The target was a toxin from Pseudomonadota, possibly a single domain of it.

Target sequence: MVTMKPFRWSPEKNEVLRSDRGISFERIVVAIESGGLIDILAHPNQAKYPRQQVLVVTCDDYAYLVPFVEESDYFFLKTIIPSRKATRDYLKQGEADAEN

Starting minibinder, the first baseline: EEKAQMLVILHMELRKAVKAGPKEGTKKERSRRALRKVFKRNPEAKKFWKTLNRRSKRIAYNLLGRLQ

Modelled complex:
Amino acid sequence: MVTMKPFRWSPEKNEVLRSDRGISFERIVVAIESGGLIDILAHPNQAKYPRQQVLVVTCDDYAYLVPFVEESDYFFLKTIIPSRKATRDYLKQGEADAEN
Amino acid sequence: EEKAQMLVILHMELRKAVKAGPKEGTKKERSRRALRKVFKRNPEAKKFWKTLNRRSKRIAYNLLGRLQ
């Protein structure tokens, strides 16, 4: 059985995200529990950041990118980036409607 | 929070099982084989899987398809 790892984050970054973007790490965790985790991506520069990955999370019909690092005892969430491209690519992927 | 942790862990274990597994078969066959392998190694993951709603299970299958 794999070992559970809690989520951790900077309280200061969380406050900035709440004030600037109206989103928090707590909201992301709730979204994951509600079925909002839609992908996990490797960092594009694996040579420089081999341990860094990105959660793709949908919340309120929008997709967020959540860069994180896996540590031995926890997952550290670095920030929350709203993504128009990810919203288009992931939330529209299963629709039957035409692209046009 | 514990549900969110398990979902992330489950995705990581499924990714590992797909990468390590045989490449033969359709995407559906490889995905089911990976799920069975993960559940055989982790009975608690099987119990958790049974608690997932239809949307969460569909997301897991979509992730498995992307890995192949």

All structures and binding effects described here were computed, not measured.

The first design evaluated E13->L, and it was predicted to bind as tightly as the baseline. Binder E13, in helix 1, had no stable contact, whereas leucine reached target V2. The added nonpolar contact brought no evident benefit, and E13 stayed.

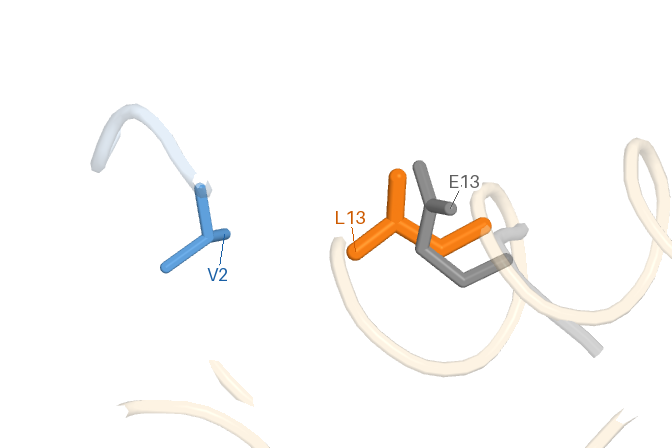
E13->L beside target V2, with the old side chain in gray, the new one in orange and target residues in blue. Here and below, any dashes link polar atoms that lie close in one sampled model; the text counts only contacts that most of the models share.

Q5->M showed no predicted change from the baseline. Methionine lay against target M4, K5, P6 and F7, just as glutamine had, suggesting that this stretch accepted either a polar or a nonpolar side chain. Binder Q5 was retained.

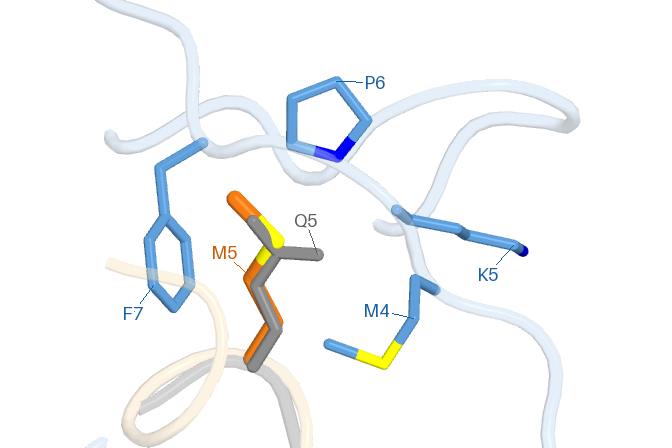
Q5->M with target M4, K5, P6 and F7.

The model suggested that A4->Y left affinity lower than before. Binder A4 had nestled against target F7, I32 and E33, and with tyrosine the binder could not be placed reliably. The ring was probably too large for a space suited to a methyl group, and the edit was dropped.

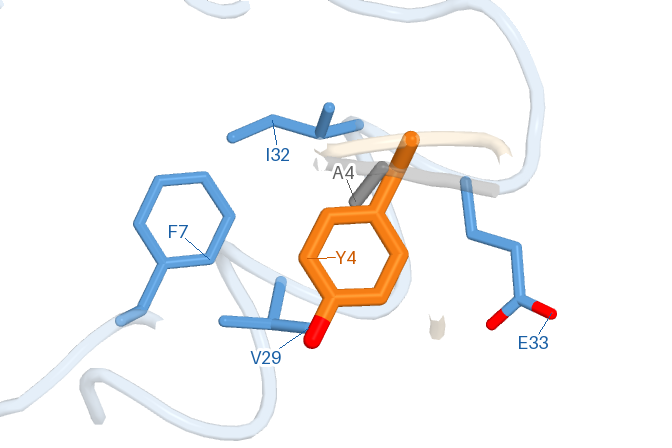
A4->Y with target F7, V29, I32 and E33.

As far as predicted binding went, E2->D/L7->S/R55->N was neutral. Binder D2 settled against target M4, which E2 had only grazed, while S7 merely brushed target I32 and L37 where leucine had rested on I32. N55 lost a marginal contact with target G35, and binder Q5 gained a hydrogen bond to the target K5 backbone. Small gains and losses may have cancelled, and the baseline stood.

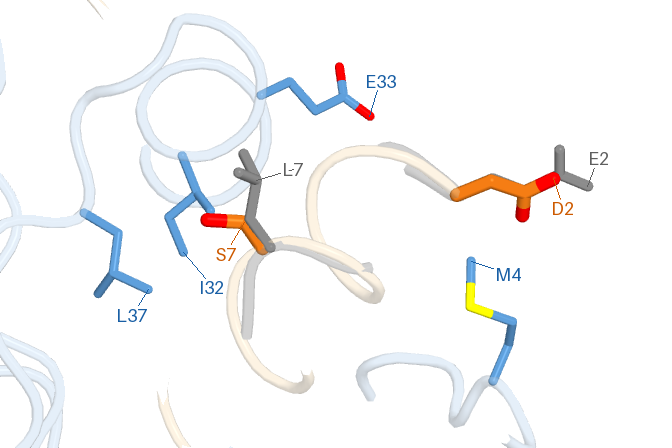
L7->S and E2->D with target M4, I32, E33 and L37.

For this binder, H11->F helped predicted binding. Histidine had touched target I40, and phenylalanine covered both I40 and L37. A nonpolar ring likely suited these aliphatic side chains better than the polar imidazole did. This design became the baseline.

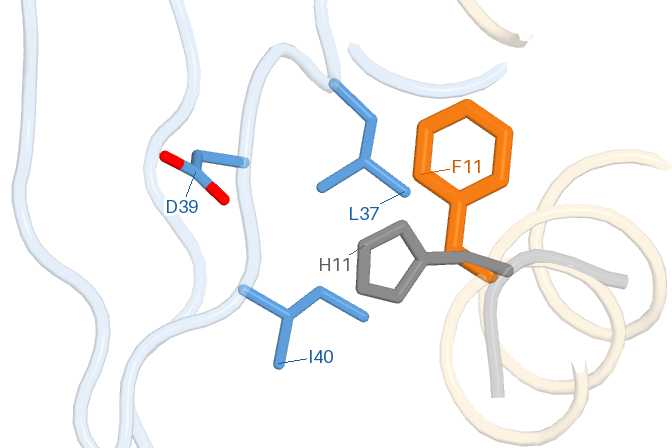
H11->F with target L37, D39 and I40.

In the M6->V/L7->Y/F11->L design, the modelled interaction was weakened. Binder M6 had contacted target M4, L7 had met target I32, and F11 had covered target L37 and I40. No trustworthy arrangement of the new complex emerged, so the loss could not be traced to a particular edit. None was kept.

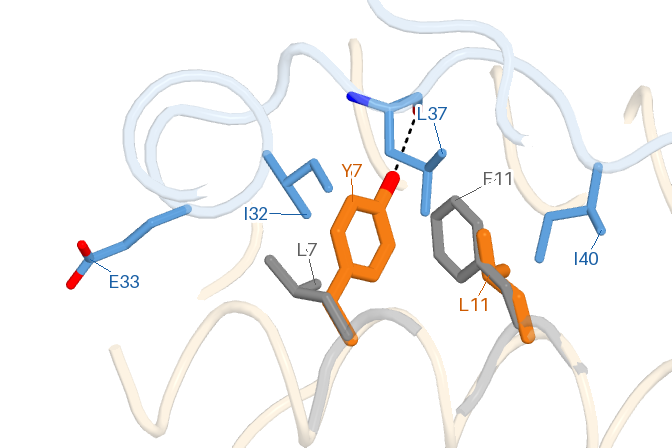
F11->L and L7->Y with target I32, E33, L37 and I40.

Next evaluated was L63->F, which gave a far tighter predicted binder than the baseline. In binder helix 4, leucine had lain against target D39, and phenylalanine extended that contact to I40. Binder R15 lost its hydrogen bond to the target I40 backbone, but the broader cover of this strand apparently outweighed the loss. F63 was carried forward.

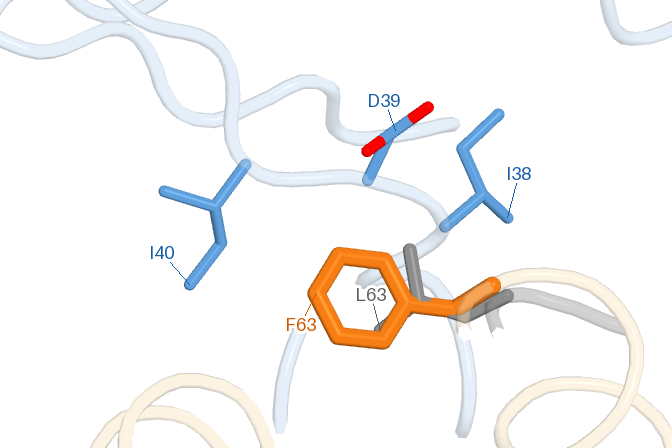
L63->F with target I38, D39 and I40.

L7->I/F11->H registered as a predicted regression from the baseline. Binder I7 added target E33 and L37 to the existing I32 contact, H11 still reached target L37 and I40, and binder V8 picked up target I32. The contacts did not explain the decline, though a cost for restoring the polar ring would fit the earlier H11->F result. Both edits were discarded.

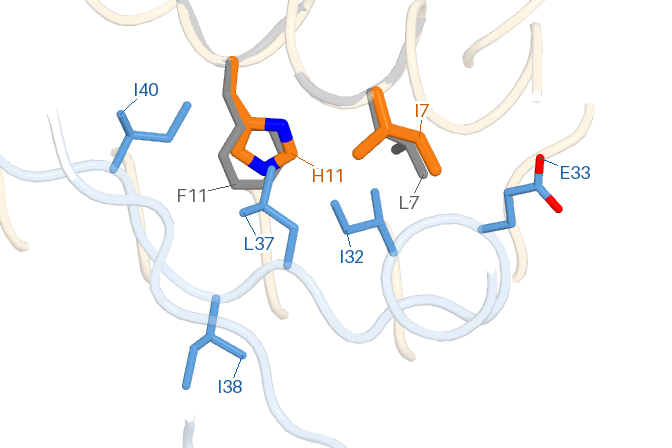
L7->I/F11->H with target I32, E33, L37, I38 and I40.

According to the model, Q5->S/R55->K left affinity where it was. Binder S5 kept target M4 and F7, lost P6, and hydrogen-bonded to the backbone of target K5 in place of packing against it. Binder K55 lacked the hydrogen bond arginine had made to the target G35 backbone. Neither original side chain appeared essential, and the baseline was unchanged.

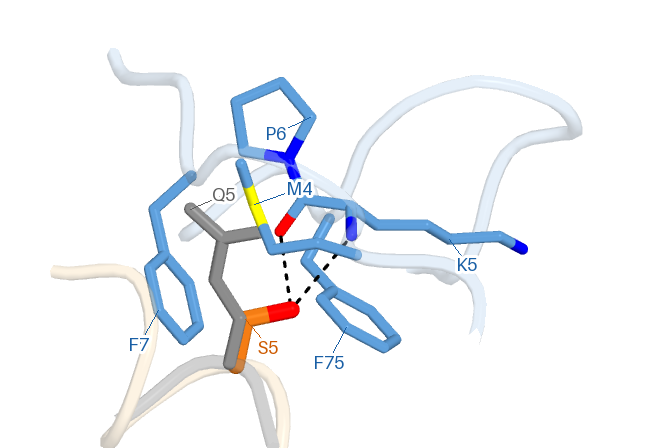
Q5->S with target M4, K5, P6, F7 and F75.

For computed binding, E1->A/L7->M/V8->A was detrimental. Binder A1 preserved the backbone hydrogen bond to target E33, and M7 still met target I32. However, V8 had spanned target F7, L55 and F75, and alanine reached only F7. Although binder M12 gained target I40, an underfilled hydrophobic patch seemed the likeliest cause, with the caveat that V8->A was not tested alone. The design was set aside.

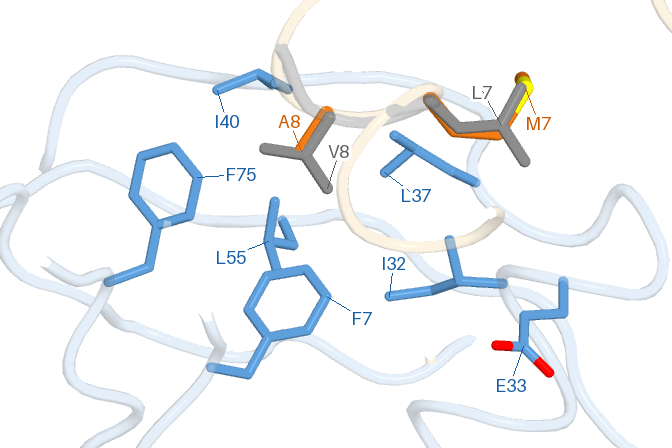
V8->A and L7->M with target F7, I32, E33, L37, I40, L55 and F75.

M6->I was predicted to hinder binding. Both side chains rested on target M4, so the contacts offered no explanation. Flexible methionine may have fitted that loop better than β-branched isoleucine, and binder M6 stayed.

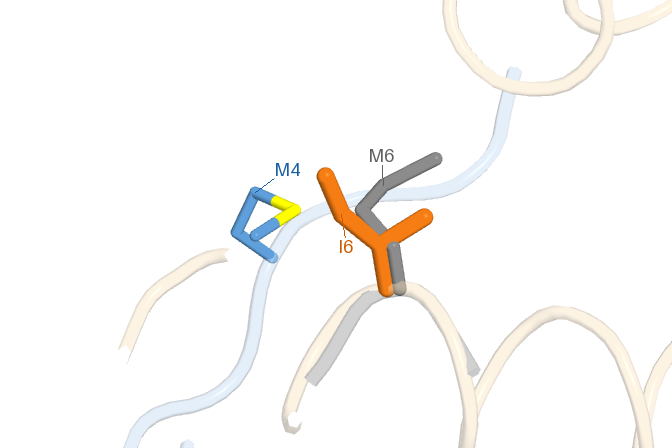
M6->I with target M4.

In the E1->S/M12->L design, the predicted interaction was strengthened. Binder E1 had bonded to target E33 through its backbone, while S1 both hydrogen-bonded to E33 and lay against it. L12 kept methionine's contact with target F75 and added I40. Removing a negative charge near a glutamate could have helped, as could the wider nonpolar contact. Both edits entered the baseline.

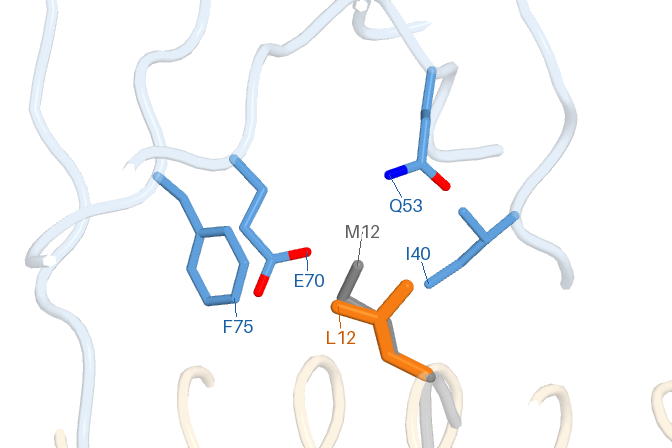
M12->L with target I40, Q53, E70 and F75.

Evaluation of E2->D/K3->R/R66->E gave a looser predicted binder than the baseline. Binder D2 still touched target M4, but R3 only skimmed target E33, losing lysine's packing and its bond to that residue's backbone. Binder R66 had made a salt bridge with target D39, a hydrogen bond to the I38 backbone and a contact with Y90, and glutamate kept none of them. The charge reversal near D39 was a plausible cause, though not an isolated one. The edits were rejected.

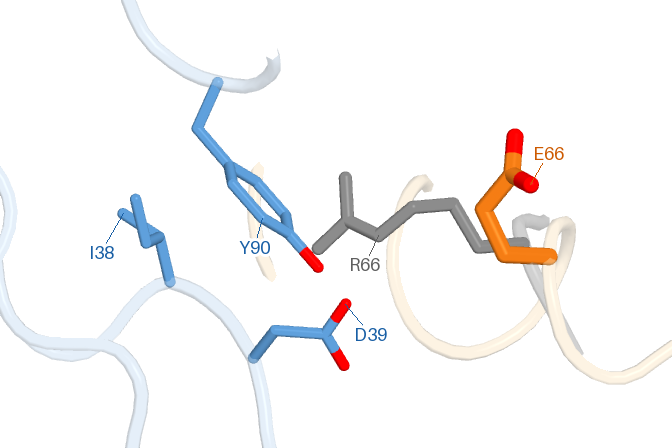
R66->E with target I38, D39 and Y90.

A4->S/V8->I/R55->W came out as a large predicted regression. Binder S4 still met target F7, I32 and E33, and I8 still met target F7, L55 and F75, while W55 lost the bond to the target G35 backbone. Elsewhere, binder Q5 let go of target P6, and binder N42 of target V2. Extra bulk at positions 4 and 8 may have shifted the binder, but the three effects could not be separated. The baseline held.

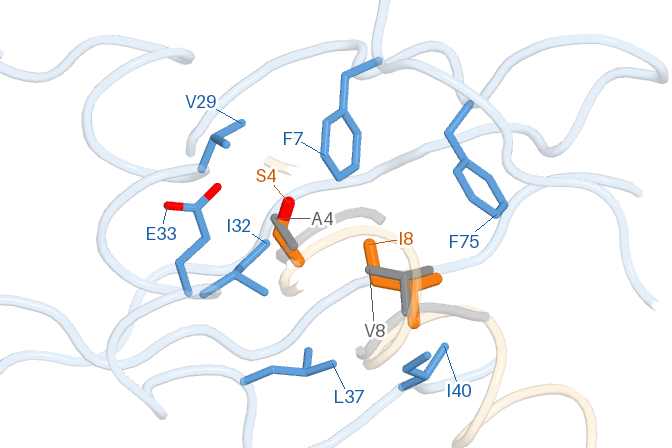
V8->I and A4->S with target F7, V29, I32, E33, L37, I40 and F75.

The model suggested that R15->K/N42->Y/A45->L raised affinity. Binder K15 hydrogen-bonded to target Q53, as arginine had. Y42 gave up asparagine's bond to the target V2 backbone but covered M1 as well as V2. In helix 3, L45 reached target V2 where alanine had no lasting contact, and binder E44 now touched V2 and bonded to its backbone. Binder R66 lost its packing against target D39. Closer wrapping of the target's nonpolar N-terminus probably accounted for the gain, and all three edits were carried forward.

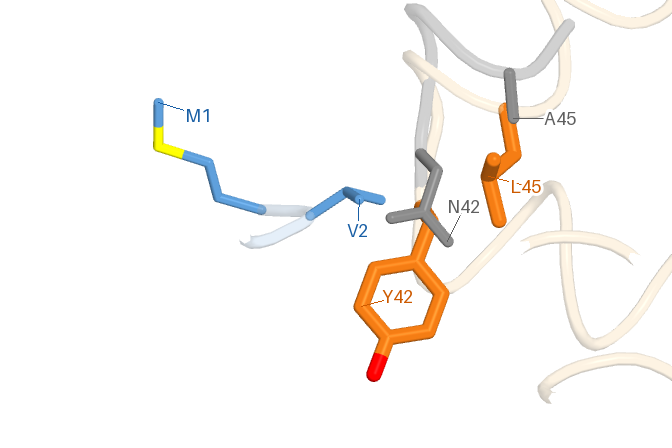
N42->Y and A45->L with target M1 and V2.

In terms of predicted binding, L7->W was neutral. Tryptophan kept leucine's contact with target I32 and added G35, while binder F11 gained target D39. Position 7 seemed to have room for a large ring without profiting from it, and L7 remained.

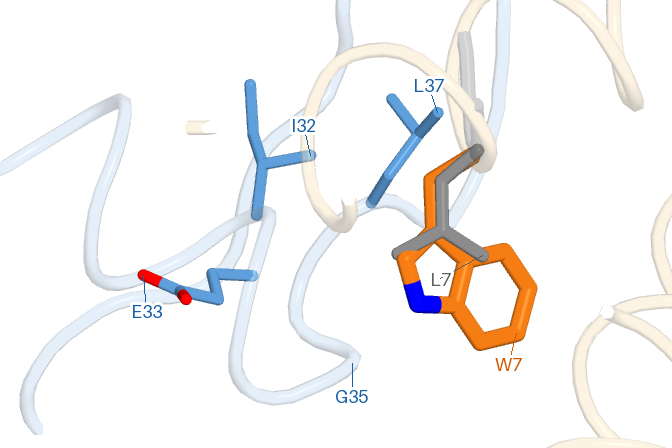
L7->W with target I32, E33, G35 and L37.

For this binder, R55->A was computed to be binding-neutral. Alanine lost the hydrogen bond to the target G35 backbone and made no stable contact of its own. That bond apparently mattered little, in line with the neutral designs containing N55 and K55. This also pointed to position 4 or 8 in the earlier large regression, although a penalty for W55 remained possible. R55 stayed.

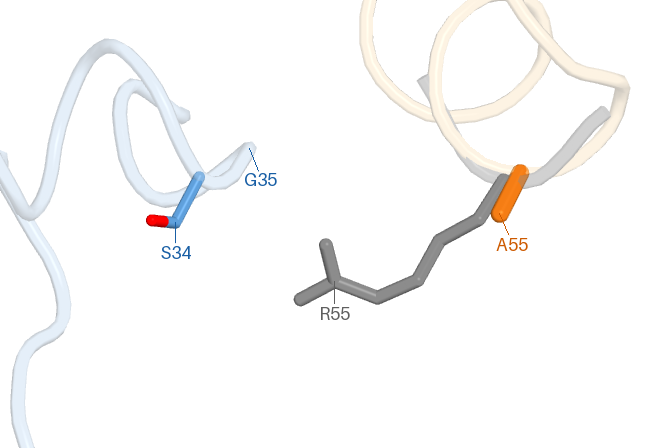
R55->A with target S34 and G35.

In the K3->L design, the modelled interaction was preserved. Leucine leaned on target E33 as lysine had, and binder S1 gained packing there too. A positive charge at position 3 thus seemed unnecessary. The baseline kept K3.

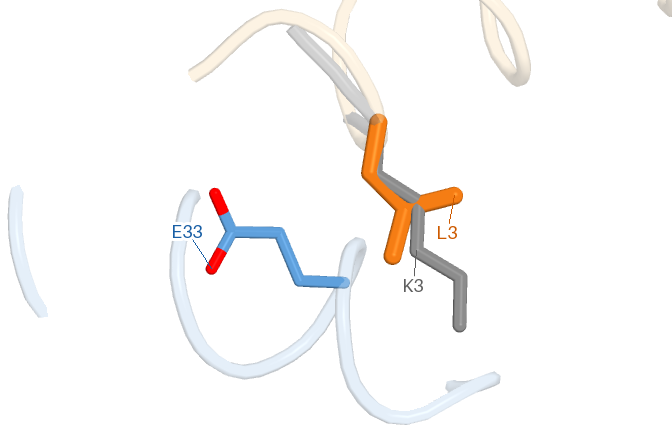
K3->L with target E33.

With Y42->F under evaluation, the binder was expected to be as tight as the baseline. Tyrosine had covered target M1 and V2, whereas phenylalanine made only glancing contact with them. Neither the hydroxyl nor the closer contact appeared necessary, and binder Y42 was left in place.

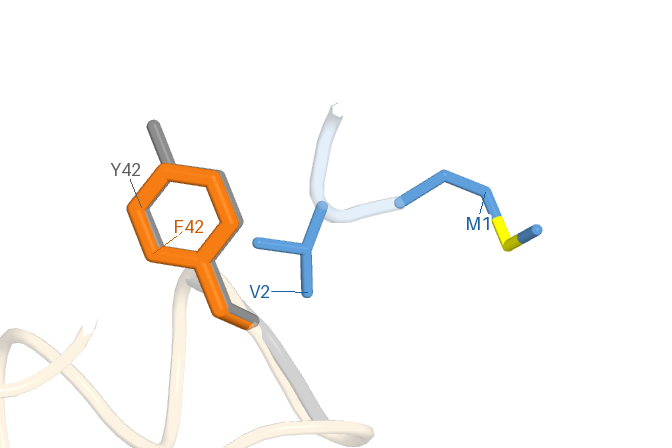
Y42->F with target M1 and V2.

The best design overall carried E1->S/H11->F/M12->L/R15->K/N42->Y/A45->L/L63->F. It was predicted to bind far better than the start, with a confidently modelled interface.

Final sequence: SEKAQMLVILFLELKKAVKAGPKEGTKKERSRRALRKVFKRYPELKKFWKTLNRRSKRIAYNFLGRLQ

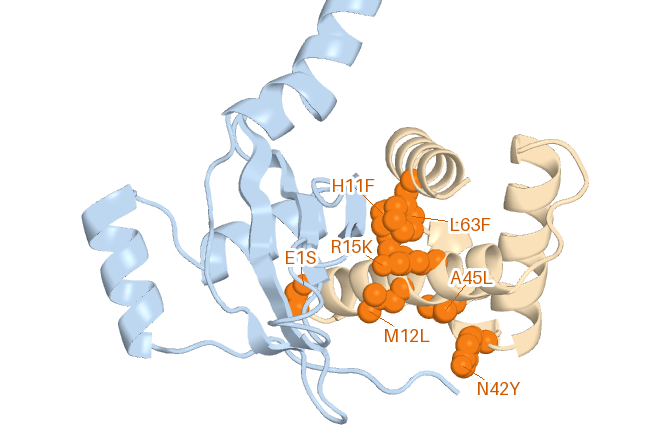
The whole final complex, with the target in pale blue, the binder in pale orange and side chains that differ from the start as orange spheres.

The predictions favored a closely fitted, nonpolar face on binder helix 1. This meant a small alanine at position 4 against target F7, I32 and E33, valine at 8 against target F7, L55 and F75, and methionine at 6 against target M4. The clearest individual gains came from phenylalanine at binder positions 11 and especially 63, over the target stretch from L37 to I40. Serine at 1 with leucine at 12 was favored as a pair. So was the group of lysine at 15, an aromatic ring at 42 and leucine at 45, the last two facing the target's N-terminus. Arginine at 66, opposite target D39, appeared worth keeping, while binder positions 3, 5, 7, 13 and 55 each tolerated a substitution without predicted gain.

The predictions argued against a bulky ring at binder position 4 and isoleucine at 6. Less directly, through combined edits, they also disfavored shrinking or enlarging binder V8 and placing a negative charge at 66.